A phenylalanine sits in a loop of the target, a PEP-CTERM protein-sorting domain-containing protein from Burkholderiales, and the second and third helices of an 80-residue minibinder gather around its ring. All structures and changes in binding described here are predictions, not measurements.

Target sequence: MKLHHIALAAIAAATFATQAQAAVFNGATTAGGNTFADYTSGSALSFDLDLASKAPITLNFTLESADFSGDAMTFNALVRNLSGLGFDSVRVSLSGITFAAPAGTITTDGFSGVSASTLTATEAMARFSPELTSEFYIGNPLANASAADWTLNLEGLKAGQQFSVTVAVPEPETYGLMAAGLGVMGLIARRRKAA

Starting binder: MELSPLEERFIDALVQRFRNSVEMPEYYMKAYGISEEEVFRREAEAYIDSIRNGKFAGFSPEVLDLAERLLREALEEALA

In silico complex, binder last:
């Protein structure tokens, strides 16, 4: 056997070391200097989010056939506050998909803790006290024994469908505007249900 | 020491988090009424306390010792 066959086999083995991805990541919608890094492995969606501002960041995905292989699809993120501003809260919002039970976590280290949290099928929110000036964790990006990833509900979805995850830091005045906007949408939904 | 991708992410996350905090100490100083030096000390000790209290027990003692050592080195550099 010639030595060239051994070298070709080694090169082929090295090229097979690339990681297969779960859902296709279609890029992020960013503003305000915010950036990201994709650490996704298999069905575990995982990101670093570097927030240079309170502007929202939206991560966009397309489901593939492999996502329905039986492994749970999970989400986590390491979120760094690089804005120079304190965060009162964070909101994680889903479009085109919902959270599955059991709920994941949002956790902190250092000066700030999570003082309150809420959860709906499409939104997880945490309040920080005191205002958070460092990083926080959506799910369990760093193998914390007390944290848990968020699970995404694939029921009723199929390959080719798109969904997104948005991380936002609401402004206090934005709460009032969002409450008014939710009130308007609620009135619209009531009209639709009554019909 | 050879680190897995997750171990590298962990080390980088903790050390870089500390370094980012010491680049913007004025917010912490104002918010908590403390000196710049106290900001640096409290940030580093909070991360080290998390390590020592078993928060990241999924990592080996060698990785955790490395993280703590690098945080203490970064603290000493910030205080110099």
């Amino acid at each position: 056997m010639k030595l060239h066959h051994i070298a070709l086999a080694a090169i082929a083995a090295a090229t097979f070391a690339t990681q297969a991805q779960a859902a296709v990541f279609n890029g992020a919608t960013t503003a305000g200097g915010n950036t990201f890094a994709d650490y996704t492995s298999g069905s575990a969606l995982s990101f670093d989010l570097d927030l240079a501002s309170k502007a929202p960041i939206t991560l966009n995905f397309t489901l593939e056939s492999a996502d329905f292989s039986g492994d749970a699809m999970t989400f986590n993120a390491l979120v760094r506050n690089l804005s120079g501003l304190g965060f009162d809260s964070v909101r994680v919002s889903l479009s085109g998909i919902t959270f599955a039970a059991p709920a994941g976590t949002i956790t902190t280290d250092g000066f700030s803790g999570v003082s309150a949290s809420t959860l709906t099928a499409t939104e997880a929110m945490a309040r920080f006290s005191p205002e958070l000036t460092s990083e926080f964790y959506i799910g369990n990006p760093l193998a914390n024994a007390s944290a848990a990833d968020w699970t995404l509900n694939l029921e009723g979805l199929k390959a080719g469908q798109q969904f997104s995850v948005t991380v936002a830091v609401p402004e206090p005045e934005t709460y009032g505007l969002m409450a008014a906007g939710l009130g308007v949408m609620g009135l619209i939904a009531r009209r639709r249900k009554a019909a | 020491m050879e680190l897995s991708p997750l171990e590298e992410r962990f080390i980088d996350a903790l050390v870089q988090r500390f370094r980012n905090s010491v680049e913007m100490p004025e917010y912490y100083m104002k918010a908590y009424g403390i000196s710049e030096e106290e900001v640096f000390r409290r940030e580093a000790e909070a991360y080290i306390d998390s390590i020592r209290n078993g928060k990241f027990a999924g990592f080996s003692p060698e990785v955790l010792d490395l993280a703590e050592r690098l945080l203490r080195e970064a603290l000493e550099e910030a205080l110099a």

That phenylalanine is target F111, with D109 and E135 forming an acidic patch nearby and L142 offering a hydrophobic surface farther along. Each variant is built on the current lead, initially the starting binder, and only improvements are carried forward.

## F10W

The predicted effect of F10W on binding is neutral. Either ring on helix 1 rests against target L142, so the larger indole finds no new partner. Binder K55 loses its hydrogen bond to the target's T108 backbone.

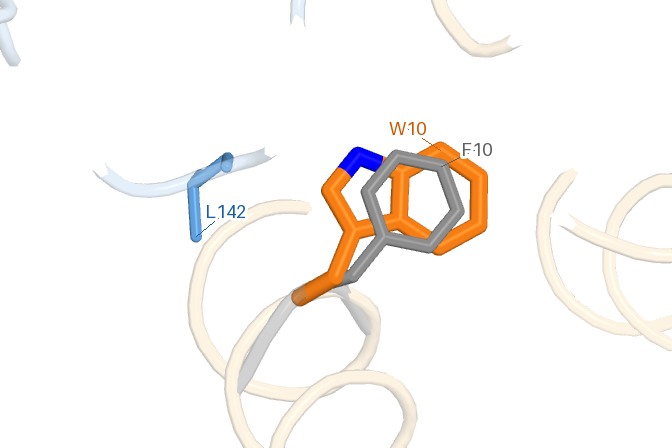
F10W beside target L142, with the old binder laid onto the new pose, the old side chain gray, the new one orange and the target blue. These views use one predicted model apiece and draw its polar contacts as dashes; the text follows the consensus of the predictions, so the two can differ.

## R9A

The R9A mutant looks like a step backward in the prediction. From helix 1, arginine forms a salt bridge with target D48, hydrogen-bonds to S46 and the F47 backbone, and lies against Y39 and L142. The variant cannot be placed reliably, but alanine presumably lacks the reach and charge for this job.

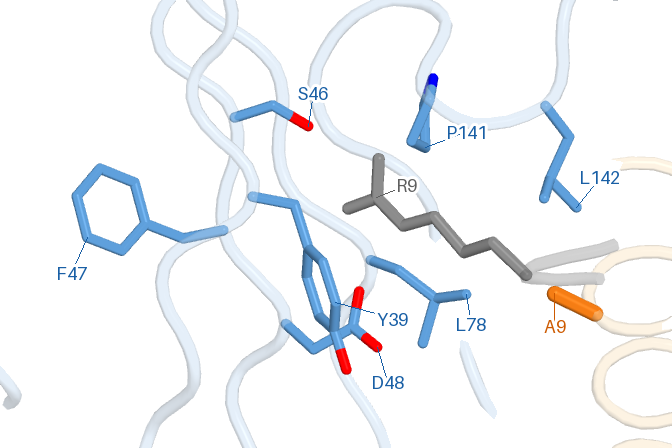
R9A among target Y39, S46, F47, D48 and L142.

## L6F+R9T+I34L+E43M

The L6F+R9T+I34L+E43M variant is expected to associate less readily than the current lead. Its pose is uncertain. Losing the salt bridge from binder R9 to target D48 is a plausible cause, though the mutations near target P141 and F111 may contribute.

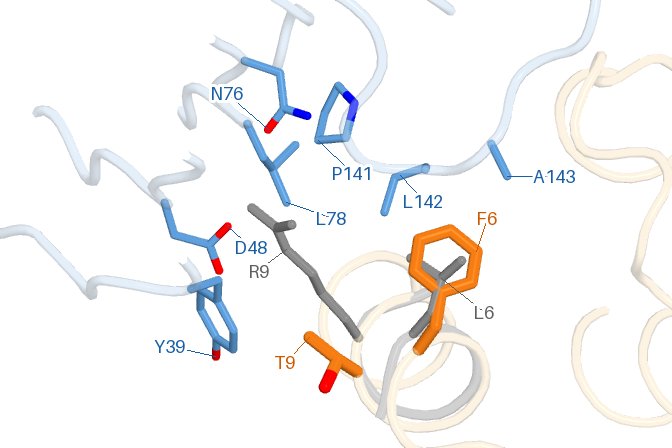
R9T and L6F near target Y39, D48, P141 and L142, with the variant laid onto the earlier pose.

## Y27H

As for Y27H, the modelled binder ends up binding about as well as before. On helix 2, tyrosine contacts target L85, G86 and T133, hydrogen-bonding to E131 and the G86 backbone. Histidine settles against E131 and T133 and bonds to the E131 backbone, apparently a fair exchange.

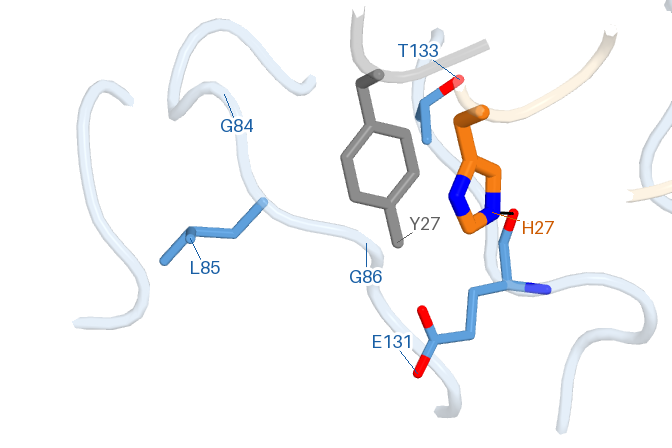
Y27H beside target L85, G86, E131 and T133.

## L6P+R17K+Y32E+R42L

The computed effect of L6P+R17K+Y32E+R42L is detrimental. No dependable pose emerges, and the causes cannot be separated. Proline may disturb helix 1, lysine may not reproduce binder R17's bonds to target D109, E135 and Y137, and the other mutations replace side chains lining target F111.

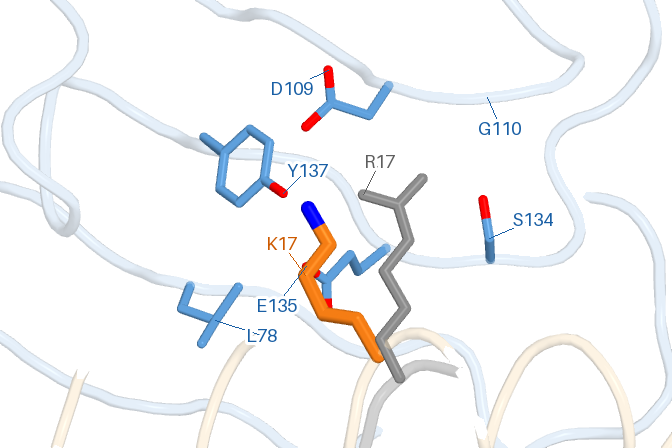
R17K near target D109, E135 and Y137, with the variant laid onto the earlier pose.

## F56Y

The F56Y mutant looks like an improvement in the model. This loop residue stays against target N144 and gains a hydrogen bond to D109, whose carboxylate suits a hydroxyl donor. That seems to outweigh binder R9 and F10 losing contact with target L142. F56Y joins the current lead.

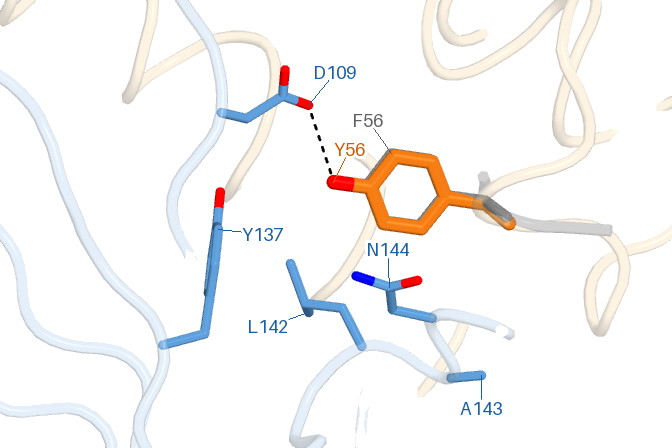
F56Y with target D109, L142 and N144.

## R9N+Y32R+E43S+Y47F

The R9N+Y32R+E43S+Y47F variant is predicted to associate far less readily than the current lead. It removes the salt-bridge partner of target D48 and alters side chains touching target F111 and D109. Without a trustworthy pose, no single mutation can take the blame.

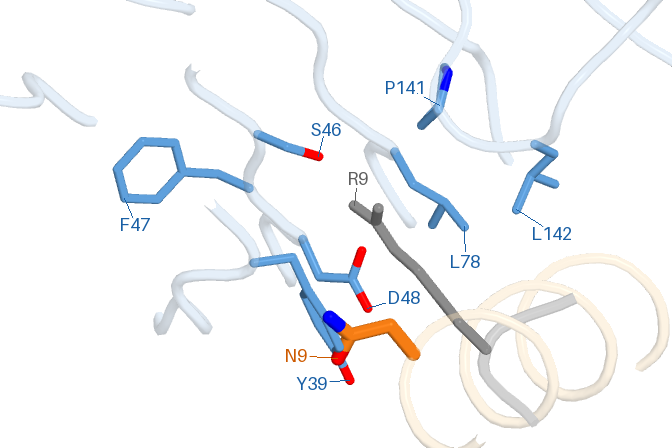
R9N near target Y39, S46 and D48, with the variant laid onto the earlier pose.

## V39I

With V39I, predicted binding ends up worse. Valine on helix 3 sits against target F111, whereas isoleucine only grazes it. The extra carbon probably fits poorly beside the ring.

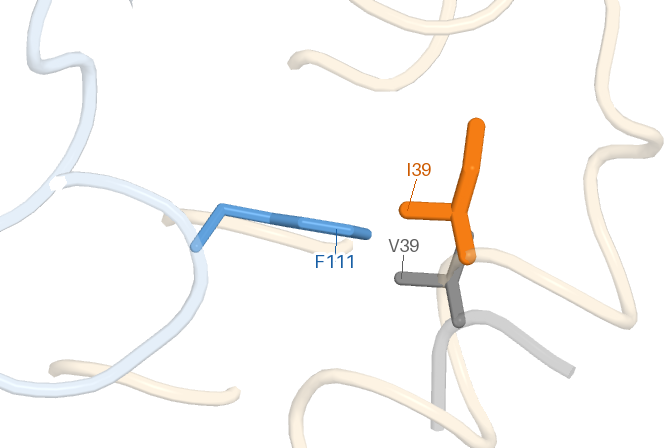
V39I next to target F111.

## M24F

The modelled effect of M24F is neutral. Methionine in this binder loop touches target G84 and T133, while phenylalanine keeps only G84, at no evident cost.

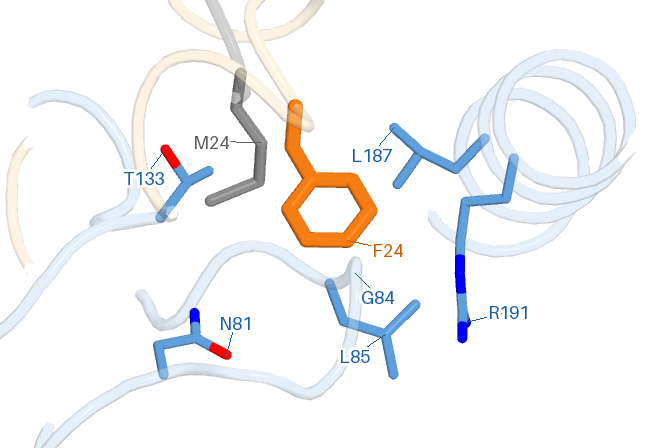
M24F near target G84, L85 and T133.

## N20Y

Honestly, the N20Y mutant looks like a wash in the prediction. Tyrosine on helix 1 retains target L82 and reaches R80, and binder F10 regains target L142. The contacts do not explain why this brings no benefit.

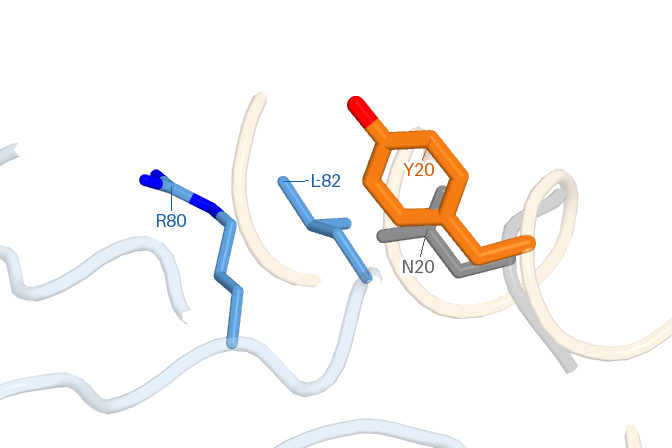
N20Y beside target R80 and L82, with the old binder laid onto the new pose.

## F59Y

The F59Y variant is expected to associate more readily than the current lead. The ring, in a binder loop, still lies against target L142 and A143, and its new hydrogen bond to the L142 backbone likely explains the gain. F59Y is carried forward.

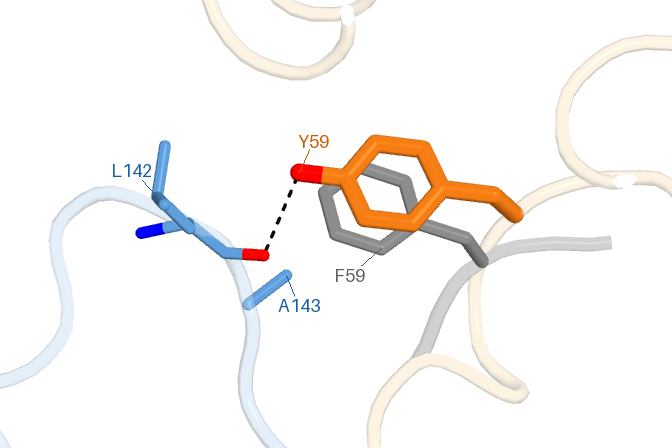
F59Y against target L142 and A143.

## N20D+V22L+Y27E+E43R

As for N20D+V22L+Y27E+E43R, computed binding ends up far worse. The new contacts cannot be read with confidence. Y27E trades a ring lying against target E131 for a like charge, which could repel it, but the mutations near target L82 and F111, or V22L away from steady contact, may also matter.

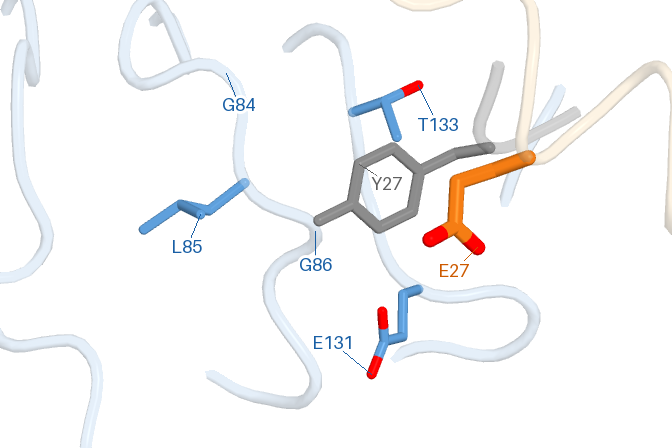
Y27E near target G86, E131 and T133.

## R17G

The predicted effect of R17G is strongly favorable. In the current lead, this helix 1 arginine touches target D109 and E135 but no longer forms its original salt bridges. Glycine merely brushes target S134 and E135, while binder R9, A13 and S21 gain contacts with target L142, L78 and T133, respectively.

Removing bulk may let the helix seat more closely, enough to offset binder R9 and Y28 losing bonds to the target backbone and Y59 losing its packing against target L142. R17G enters the current lead.

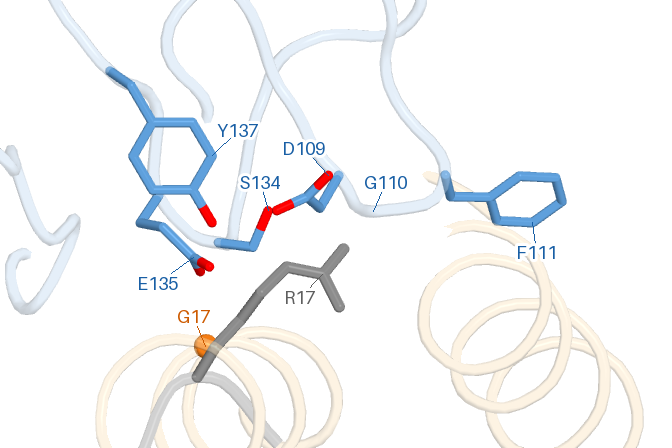
R17G facing target D109, S134, E135 and Y137.

## R9K+A13T+S21N+Y27F

The R9K+A13T+S21N+Y27F mutant looks like an improvement in the model. Lysine preserves the salt bridge to target D48, threonine extends its packing to target E135 and Y137, and asparagine hydrogen-bonds to target T133 and S134. Phenylalanine gives up the bond to target G86 but keeps most of the ring's contacts. The credit cannot be divided, and all four are retained.

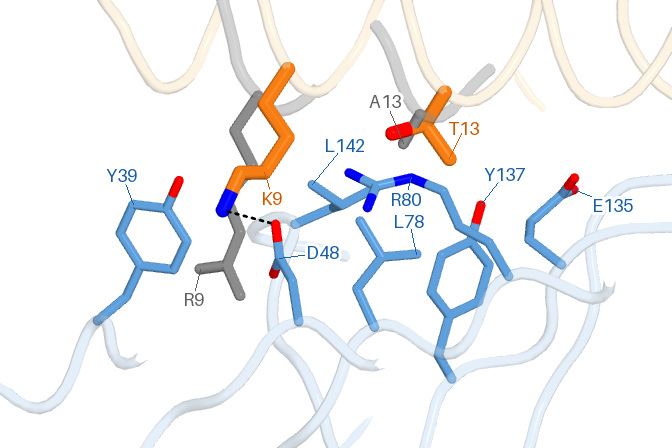
R9K and A13T among target Y39, D48, L78, E135, Y137 and L142.

## S50G

The S50G variant is predicted to associate about as readily as the current lead. Helix 3 loses serine's hydrogen bonds to target D109, while binder K55 regains its bond to the target's T108 backbone, perhaps compensating.

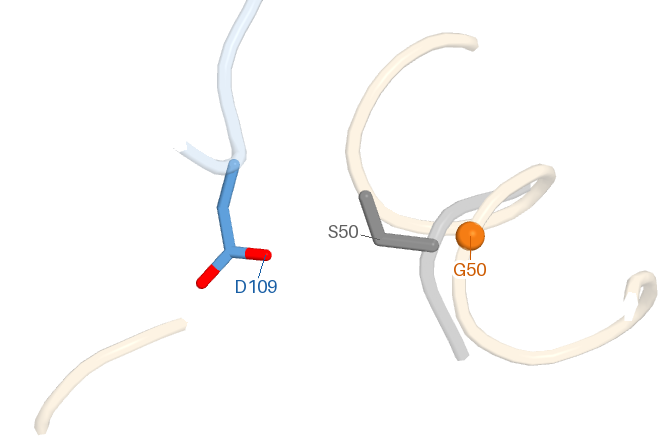
S50G beside target D109.

## G17S+N21L+Y47S+Y59Q

With G17S+N21L+Y47S+Y59Q, modelled binding ends up far worse. Leucine forfeits the hydrogen bonds to target T133 and S134, and glutamine the bond to the target's L142 backbone. Y47S removes a helix 3 tyrosine that covered target D109, G110 and E135 and bonded to S134 and E135. Binder S17 and S47 do bond to target E135 and D109, respectively, but seemingly cannot repay the combined losses.

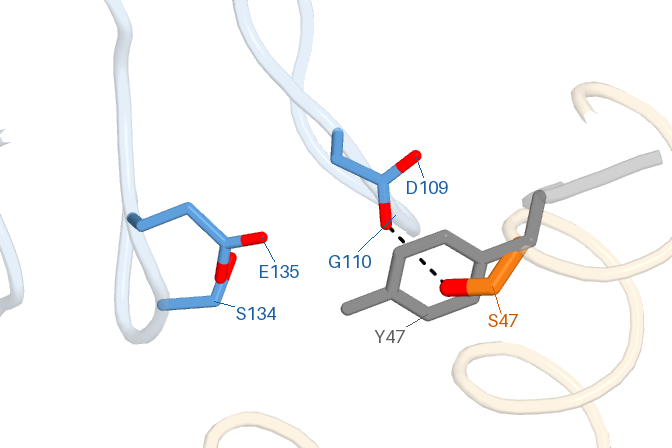
Y47S near target D109, G110, S134 and E135.

## What this target wants

The best design carries R9K+A13T+R17G+S21N+Y27F+F56Y+F59Y. It is predicted to bind far better than the start, with a confidently modelled interface.

Final binder: MELSPLEEKFIDTLVQGFRNNVEMPEFYMKAYGISEEEVFRREAEAYIDSIRNGKYAGYSPEVLDLAERLLREALEEALA

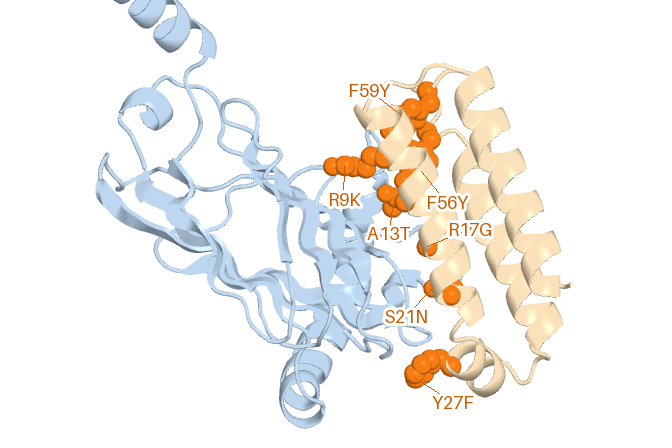
The final complex, with the target pale blue, the binder pale orange and side chains that differ from the start as orange spheres.

On helix 1, the predictions favor a long, positive side chain at position 9 for target D48, and glycine at 17, opposite target S134 and E135. Threonine at 13 and asparagine at 21 add packing and hydrogen bonds, though their support comes only from a combined variant. At binder loop positions 56 and 59, they favor tyrosines, whose hydroxyls reach target D109 and the L142 backbone.

Binder Y28, Y32, R42, E43 and A46 enclose target F111, while binder Y47 and K55 engage the acidic patch, although none of these is tested alone. Binder positions 10, 20, 24, 27 and 50 each tolerate the single mutation tried. The predictions argue against shortening residue 9 out of reach of target D48, enlarging binder V39 to isoleucine, or replacing the hydrogen-bonding residues at 21, 47 and 59 together with G17. Larger aromatic side chains alone bring no predicted gain at 10, 20 or 24.